# Mutating a minibinder against lumazine synthase

A glycine, with no side chain to shield its backbone, lies on a helix at the binding site of the target, bacterial 6,7-dimethyl-8-ribityllumazine synthase. Nearby are a hydrophobic patch and loops bearing aspartates and an arginine.

Target sequence: MGQTELHFSDLHARASDLRLAVVAGRYNPRVADSLLEGALGALRELGLSEGQVEIFRVPGAFELPLLAKELAQIGSFDAIVCLGAVIRGDTSHFDYVCEGVTQGLMQAMLQTQVPMAFGVLTTEDEAQALARSGRNEHNKGREAALTAVEMALLQQRIRHGKPA

Starting binder, 92 residues: MSEKAERDLFFRLQFPATAMLNPEHAEASREEMARFLAEDLGLSEEEARRFVDEFIDLIDFEELARLKARKDRRRMRELVRRAFREVRRRIQ

All structures and binding effects here are computed, and none has been tested experimentally. Each step mutates the parent, the best design so far, and is compared with it.

## R to H at position 73

Binder R73, in helix 5, forms a salt bridge with target D78 and hydrogen bonds to Q155 and the F77 and Q113 backbones. With histidine, the binder is predicted to bind less strongly. Only the F77 bond and packing on G75 survive, probably because histidine lacks arginine's reach and charge.

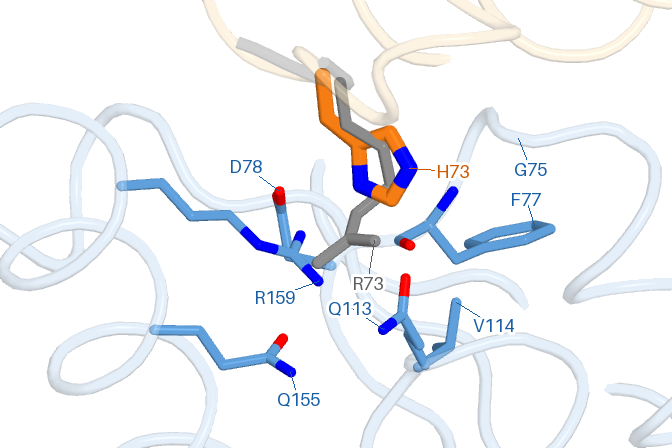
R to H at position 73 near G75, F77 and D78, with the old side chain gray, the new orange and target residues blue. Only one of the repeated predictions is pictured each time, with dashes for its possible hydrogen bonds; the text goes by what most predictions agree on, which may be fewer bonds.

## F to W at position 11

Binder F11, in helix 1, packs against target D17, R19, G51 and Q52. If tryptophan is introduced, the predicted verdict is no change, and the parent stays. The larger ring touches the same residues, suggesting that phenylalanine already covers this surface.

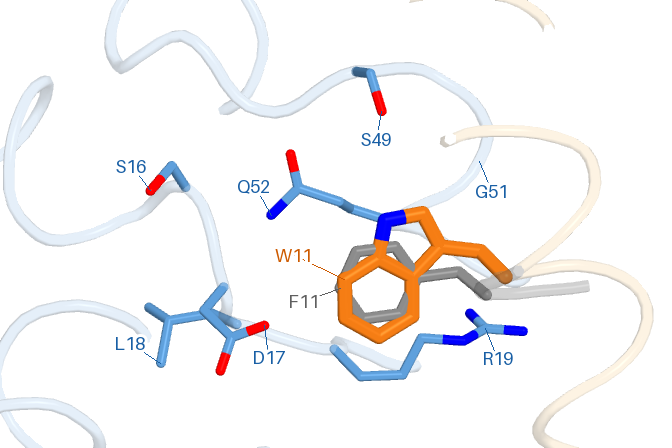
F to W at position 11, beside target D17, R19, G51 and Q52.

## K to W at position 68

Binder K68, in helix 4, hydrogen bonds to the target's Q73 backbone. Against the parent, tryptophan is computed to be worse. It bonds to both the Q73 and I74 backbones, so the cost may lie in its bulk or the missing charge.

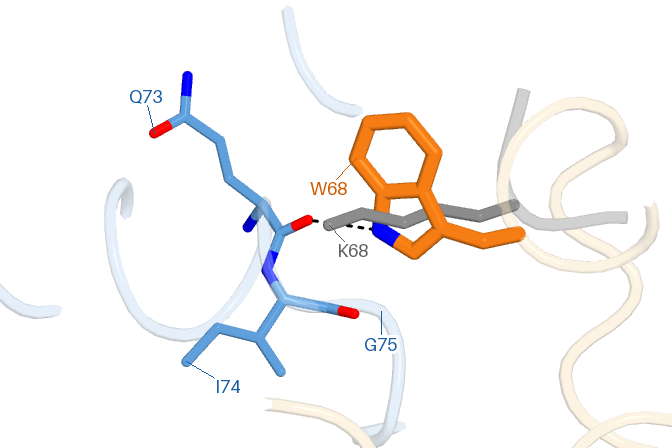
K to W at position 68, beside target Q73, I74 and G75.

## D to N at position 8

Binder D8, in helix 1, hydrogen bonds to target S49 and the backbone of the glycine, G51. In silico, asparagine looks like a major downgrade. No reliable binding mode emerges. Since the two side chains are similar in size, the carboxylate itself seems to matter.

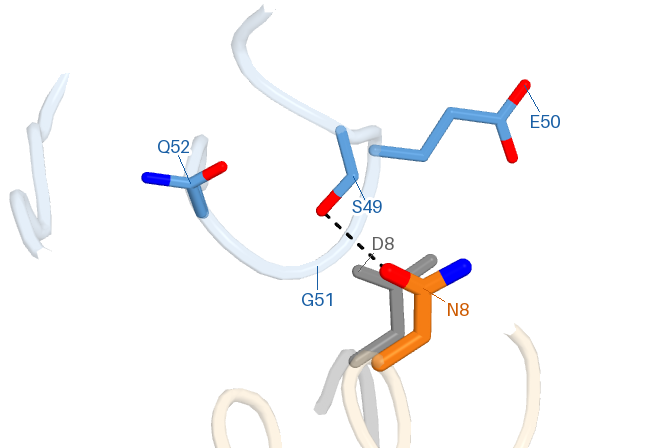
D to N at position 8, beside target S49 and G51.

## R to E at position 7 and D to S at position 8

Binder R7 grazes target S16, S49 and Q52, while D8 holds S49 and G51. With both mutations, the binder is expected to bind far less strongly. Again it finds no convincing placement. Losing D8 could suffice, but the charge reversal may contribute.

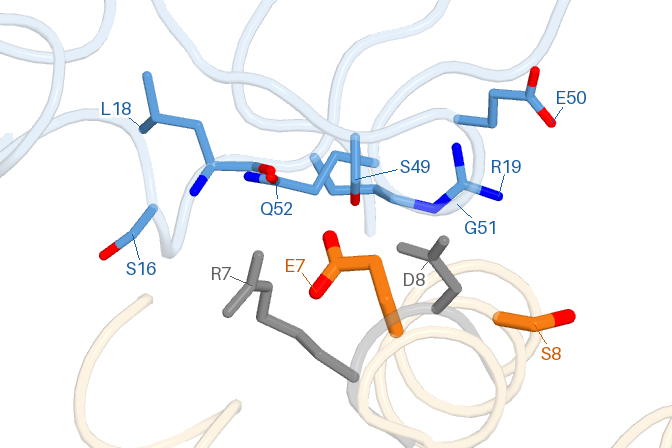
R to E at position 7 and D to S at position 8, laid onto the parent's pose near target S49, G51 and Q52.

## F to M at position 15

Binder F15, in helix 1, rests on the target's hydrophobic L71, I74 and F77. The predicted verdict on methionine is improvement, and it is carried forward. M15 trades L71 for F56, suggesting that a flexible chain fits this patch better than a rigid ring.

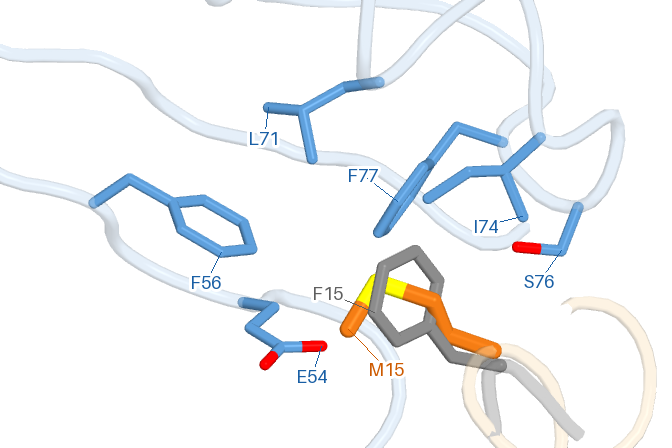
F to M at position 15, among target F56, L71, I74 and F77.

## Q to L at position 14 and E to P at position 27

Binder Q14 brushes target S76, and E27, in helix 2, has no lasting target contact. The pair is computed to be better than the parent and is kept. L14 packs on target R19 and S76, and binder T18 also reaches S76, while P27 stays out of contact. Added packing is a plausible cause, though the mutations are not separated.

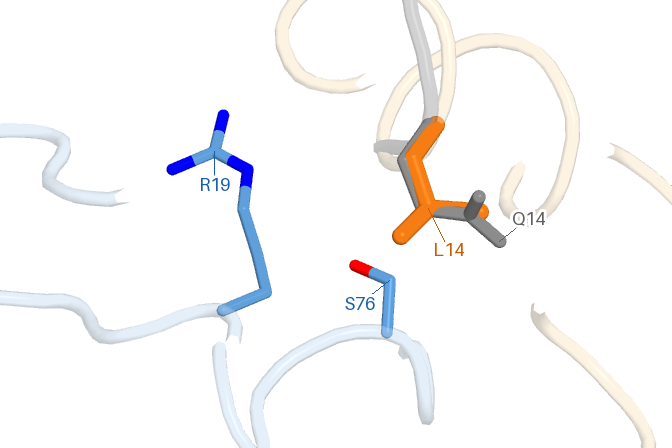
Q to L at position 14, beside target R19 and S76.

## D to Q at position 8 and M to N at position 76

Binder D8 bonds to target S49 and G51, and M76 packs on target G75. In silico, the pair looks like a severe downgrade. Q8 touches G51 without either hydrogen bond, and N76 hardly reaches G75. Either loss could contribute.

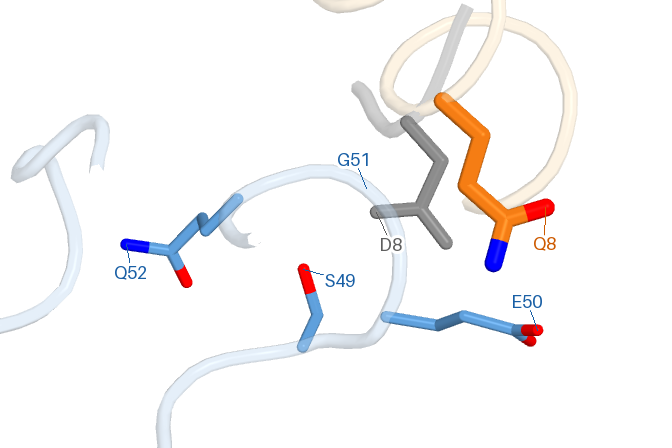
D to Q at position 8, beside target S49 and G51.

## K to P at position 71 and R to Y at position 77

Binder K71, in a loop, contacts target Q113 and R159, and R77, in helix 5, forms salt bridges with D17 and D78. The mutated binder is predicted to bind much less strongly. P71 loses the backbone hydrogen bond to R159, and Y77 leaves D17 for R19, S76 and D78. Binder R74 gains salt bridges, but helix 1 sheds contacts, and neither mutation can be singled out.

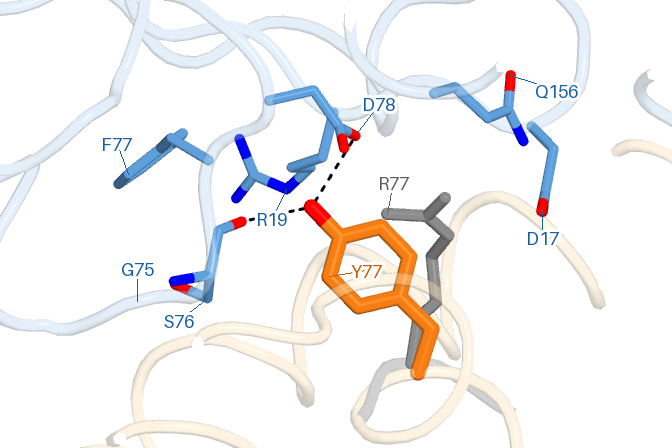
R to Y at position 77, near target D17, R19, S76 and D78.

## F to M at position 36

Binder F36, in helix 2, makes no persistent target contact. With methionine, the computed verdict is improvement, giving a new parent. M36 also stays off the target. Binder K71 gains packing on R159 and L14 loses S76, which does not clearly explain the gain.

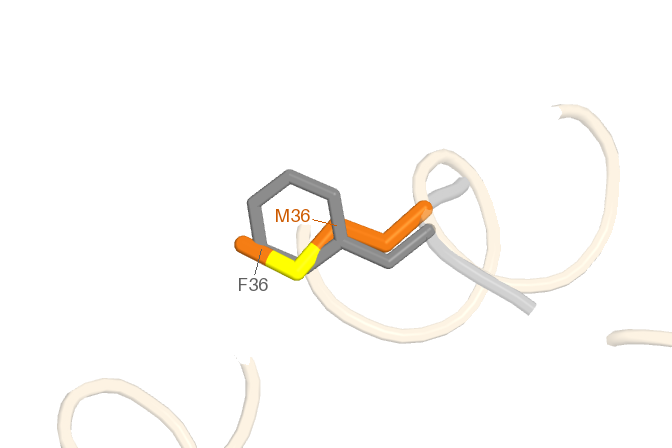
F to M at position 36, with no target residue near enough to draw.

## D to L at position 8

Binder D8 still bonds to target S49 and G51. Relative to the parent, leucine is modeled as far worse. The binder shifts, and L8 merely grazes target E50. A hydrocarbon cannot accept hydrogen bonds, which probably leaves helix 1 without its anchor.

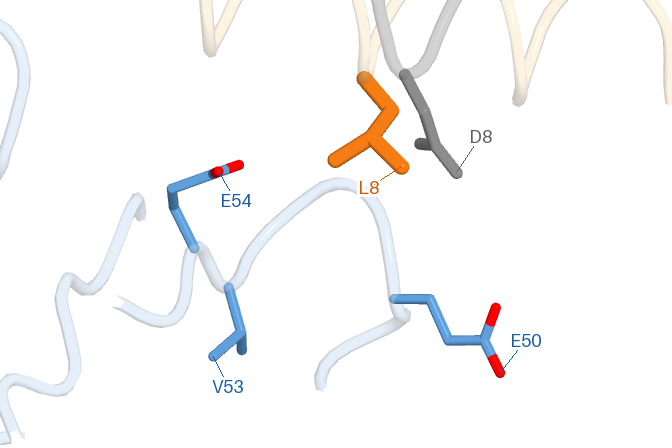
D to L at position 8 near target E50 and E54, with the old binder laid onto the new pose.

## K to R at position 68

Binder K68 now bonds to the target's Q73 and I74 backbones. In silico, arginine looks like a wash, so lysine stays. R68 keeps the I74 bond and packs on G75. Either long, positive side chain apparently suits these backbone carbonyls.

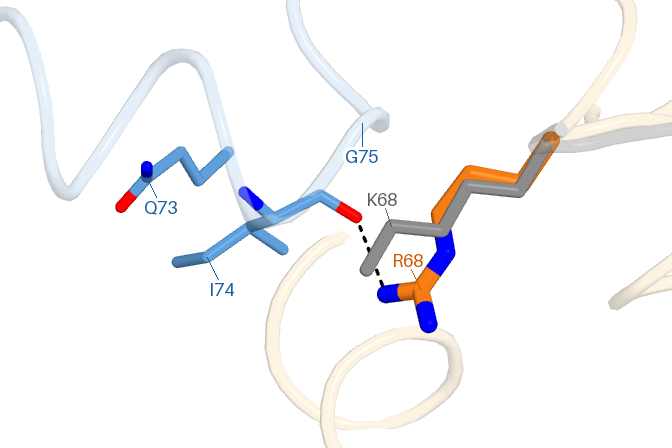
K to R at position 68, beside target Q73, I74 and G75.

## L to T at position 14

Binder L14 packs on target R19. With threonine, the binder is expected to bind far less strongly. No dependable pose is found. Shorter than leucine or the original glutamine, and branched near the backbone, threonine may reach poorly or unsettle the helix.

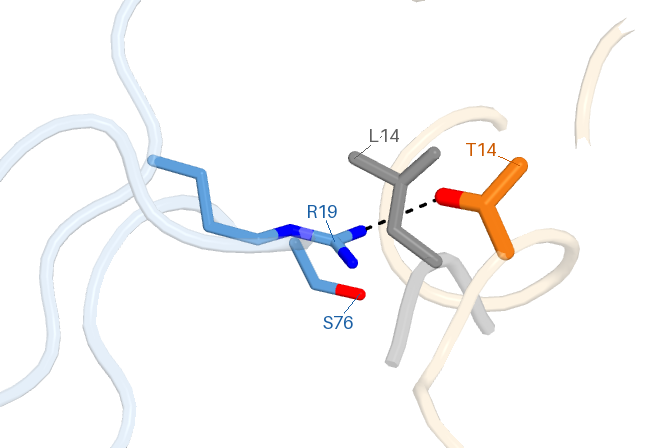
L to T at position 14, beside target R19 and S76.

## M to W at position 15 and R to W at position 73

Binder M15 sits on target F56, I74 and F77, and R73 pairs with D78. If both tryptophans are introduced, the predicted verdict is severe impairment. W15 exchanges F56 for E54, while W73 packs on G75, D78 and V114 without polar bonds. Crowding and the lost salt bridge are both plausible causes.

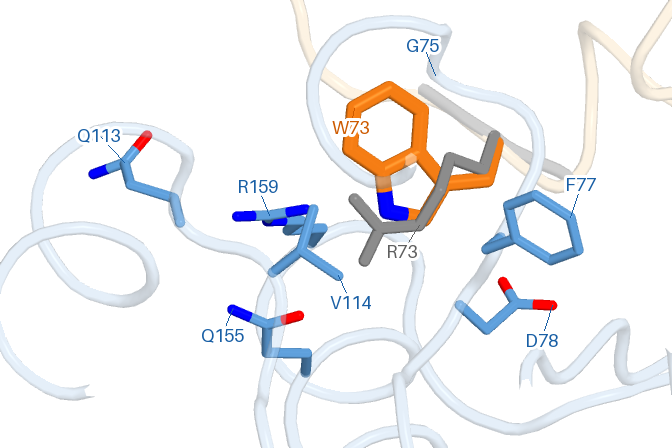
R to W at position 73, near target G75, D78 and V114.

## F to Q at position 11 and R to S at position 73

Binder F11 covers target D17, R19, G51 and Q52, and R73 bonds to D78, Q155 and the F77 backbone. The pair is computed to be far worse than the parent. Q11 loses D17, and S73 retains only a hydrogen bond to D78. Removing the ring, the charge or both may be responsible.

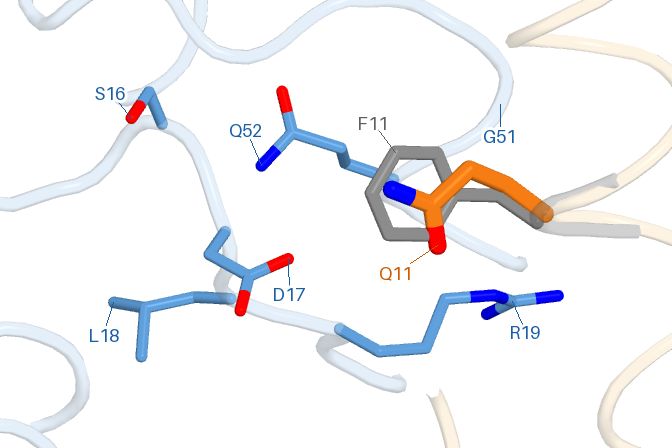
F to Q at position 11, beside target D17, R19, G51 and Q52.

## K to F at position 68

Binder K68 donates hydrogen bonds to the target's Q73 and I74 backbones. In silico, phenylalanine looks like a large downgrade. F68 only packs on G75. It lacks both the charge of lysine and arginine and the donor that tryptophan retains, which may explain why it fares worst.

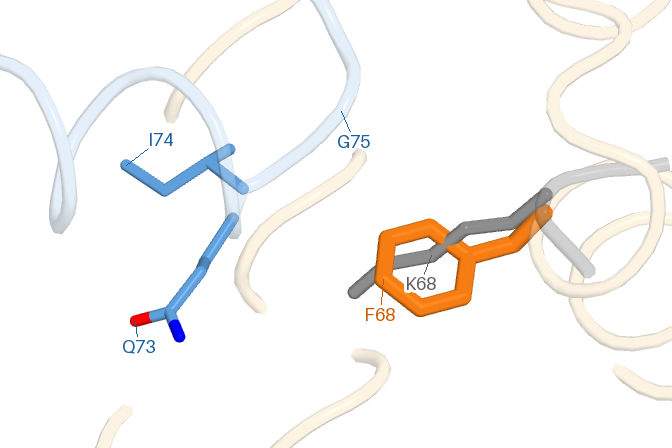
K to F at position 68, beside target Q73, I74 and G75.

## K to R at position 71

Binder K71 packs on target Q113 and R159 and bonds to R159 through its backbone. With arginine, the binder is predicted to bind about as strongly, and the parent stays. New hydrogen bonds to target T112 and Q113 may be offset by repulsion from R159.

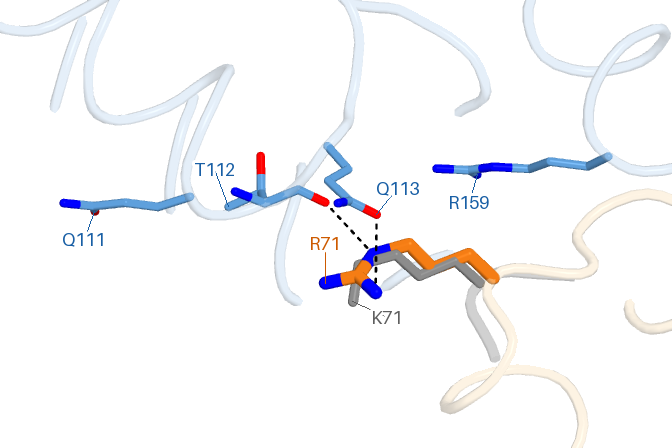
K to R at position 71, beside target T112, Q113 and R159.

## R to N at position 77

Binder R77 forms salt bridges with target D17 and D78. The predicted verdict on asparagine is improvement, and it is kept. N77 hydrogen bonds to both the side chain and backbone of D17. Binder R73 keeps D78 but moves from F77 and Q155 to S76, and K71 trades its R159 bond for T112. A compact polar residue may let these neighbors settle more favorably.

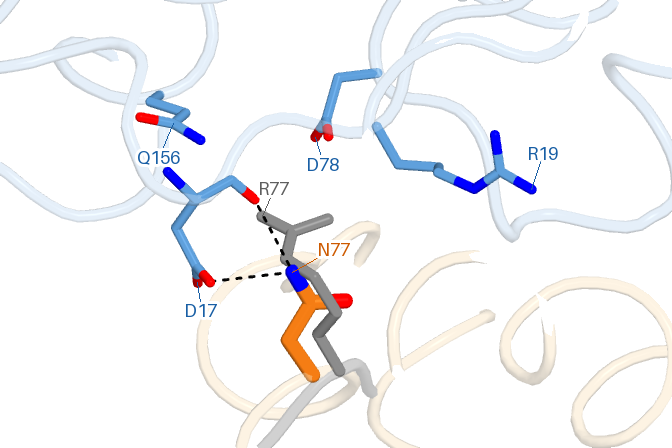
R to N at position 77, near target D17 and D78.

## What the target asks of a binder

The best design carries L14, M15, P27, M36 and N77. It is predicted to bind far better than the start, with a confidently modeled interface.

Final binder: MSEKAERDLFFRLLMPATAMLNPEHAPASREEMARMLAEDLGLSEEEARRFVDEFIDLIDFEELARLKARKDRRRMNELVRRAFREVRRRIQ

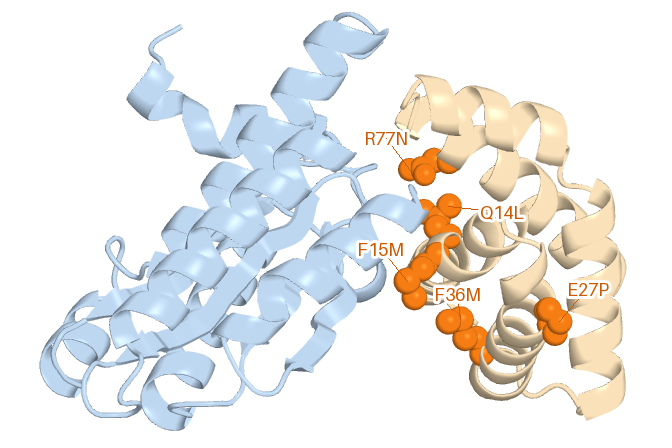
The final complex, with the target pale blue, the binder pale orange and the mutated side chains as orange spheres.

On binder helix 1, the predictions favor aspartate at position 8 for target S49 and G51, an aromatic ring at 11, leucine at 14 against R19, and methionine at 15 on the F56, I74 and F77 patch. Elsewhere they favor lysine or arginine at 68 for the target's backbone carbonyls and at 71 near Q113, arginine at 73 for D78, and asparagine at 77 for D17.

They disfavor replacing D8, even with asparagine, as well as threonine at 14 and aromatic rings at 68. Every variant lacking R73 also fares worse, although only histidine is tried alone.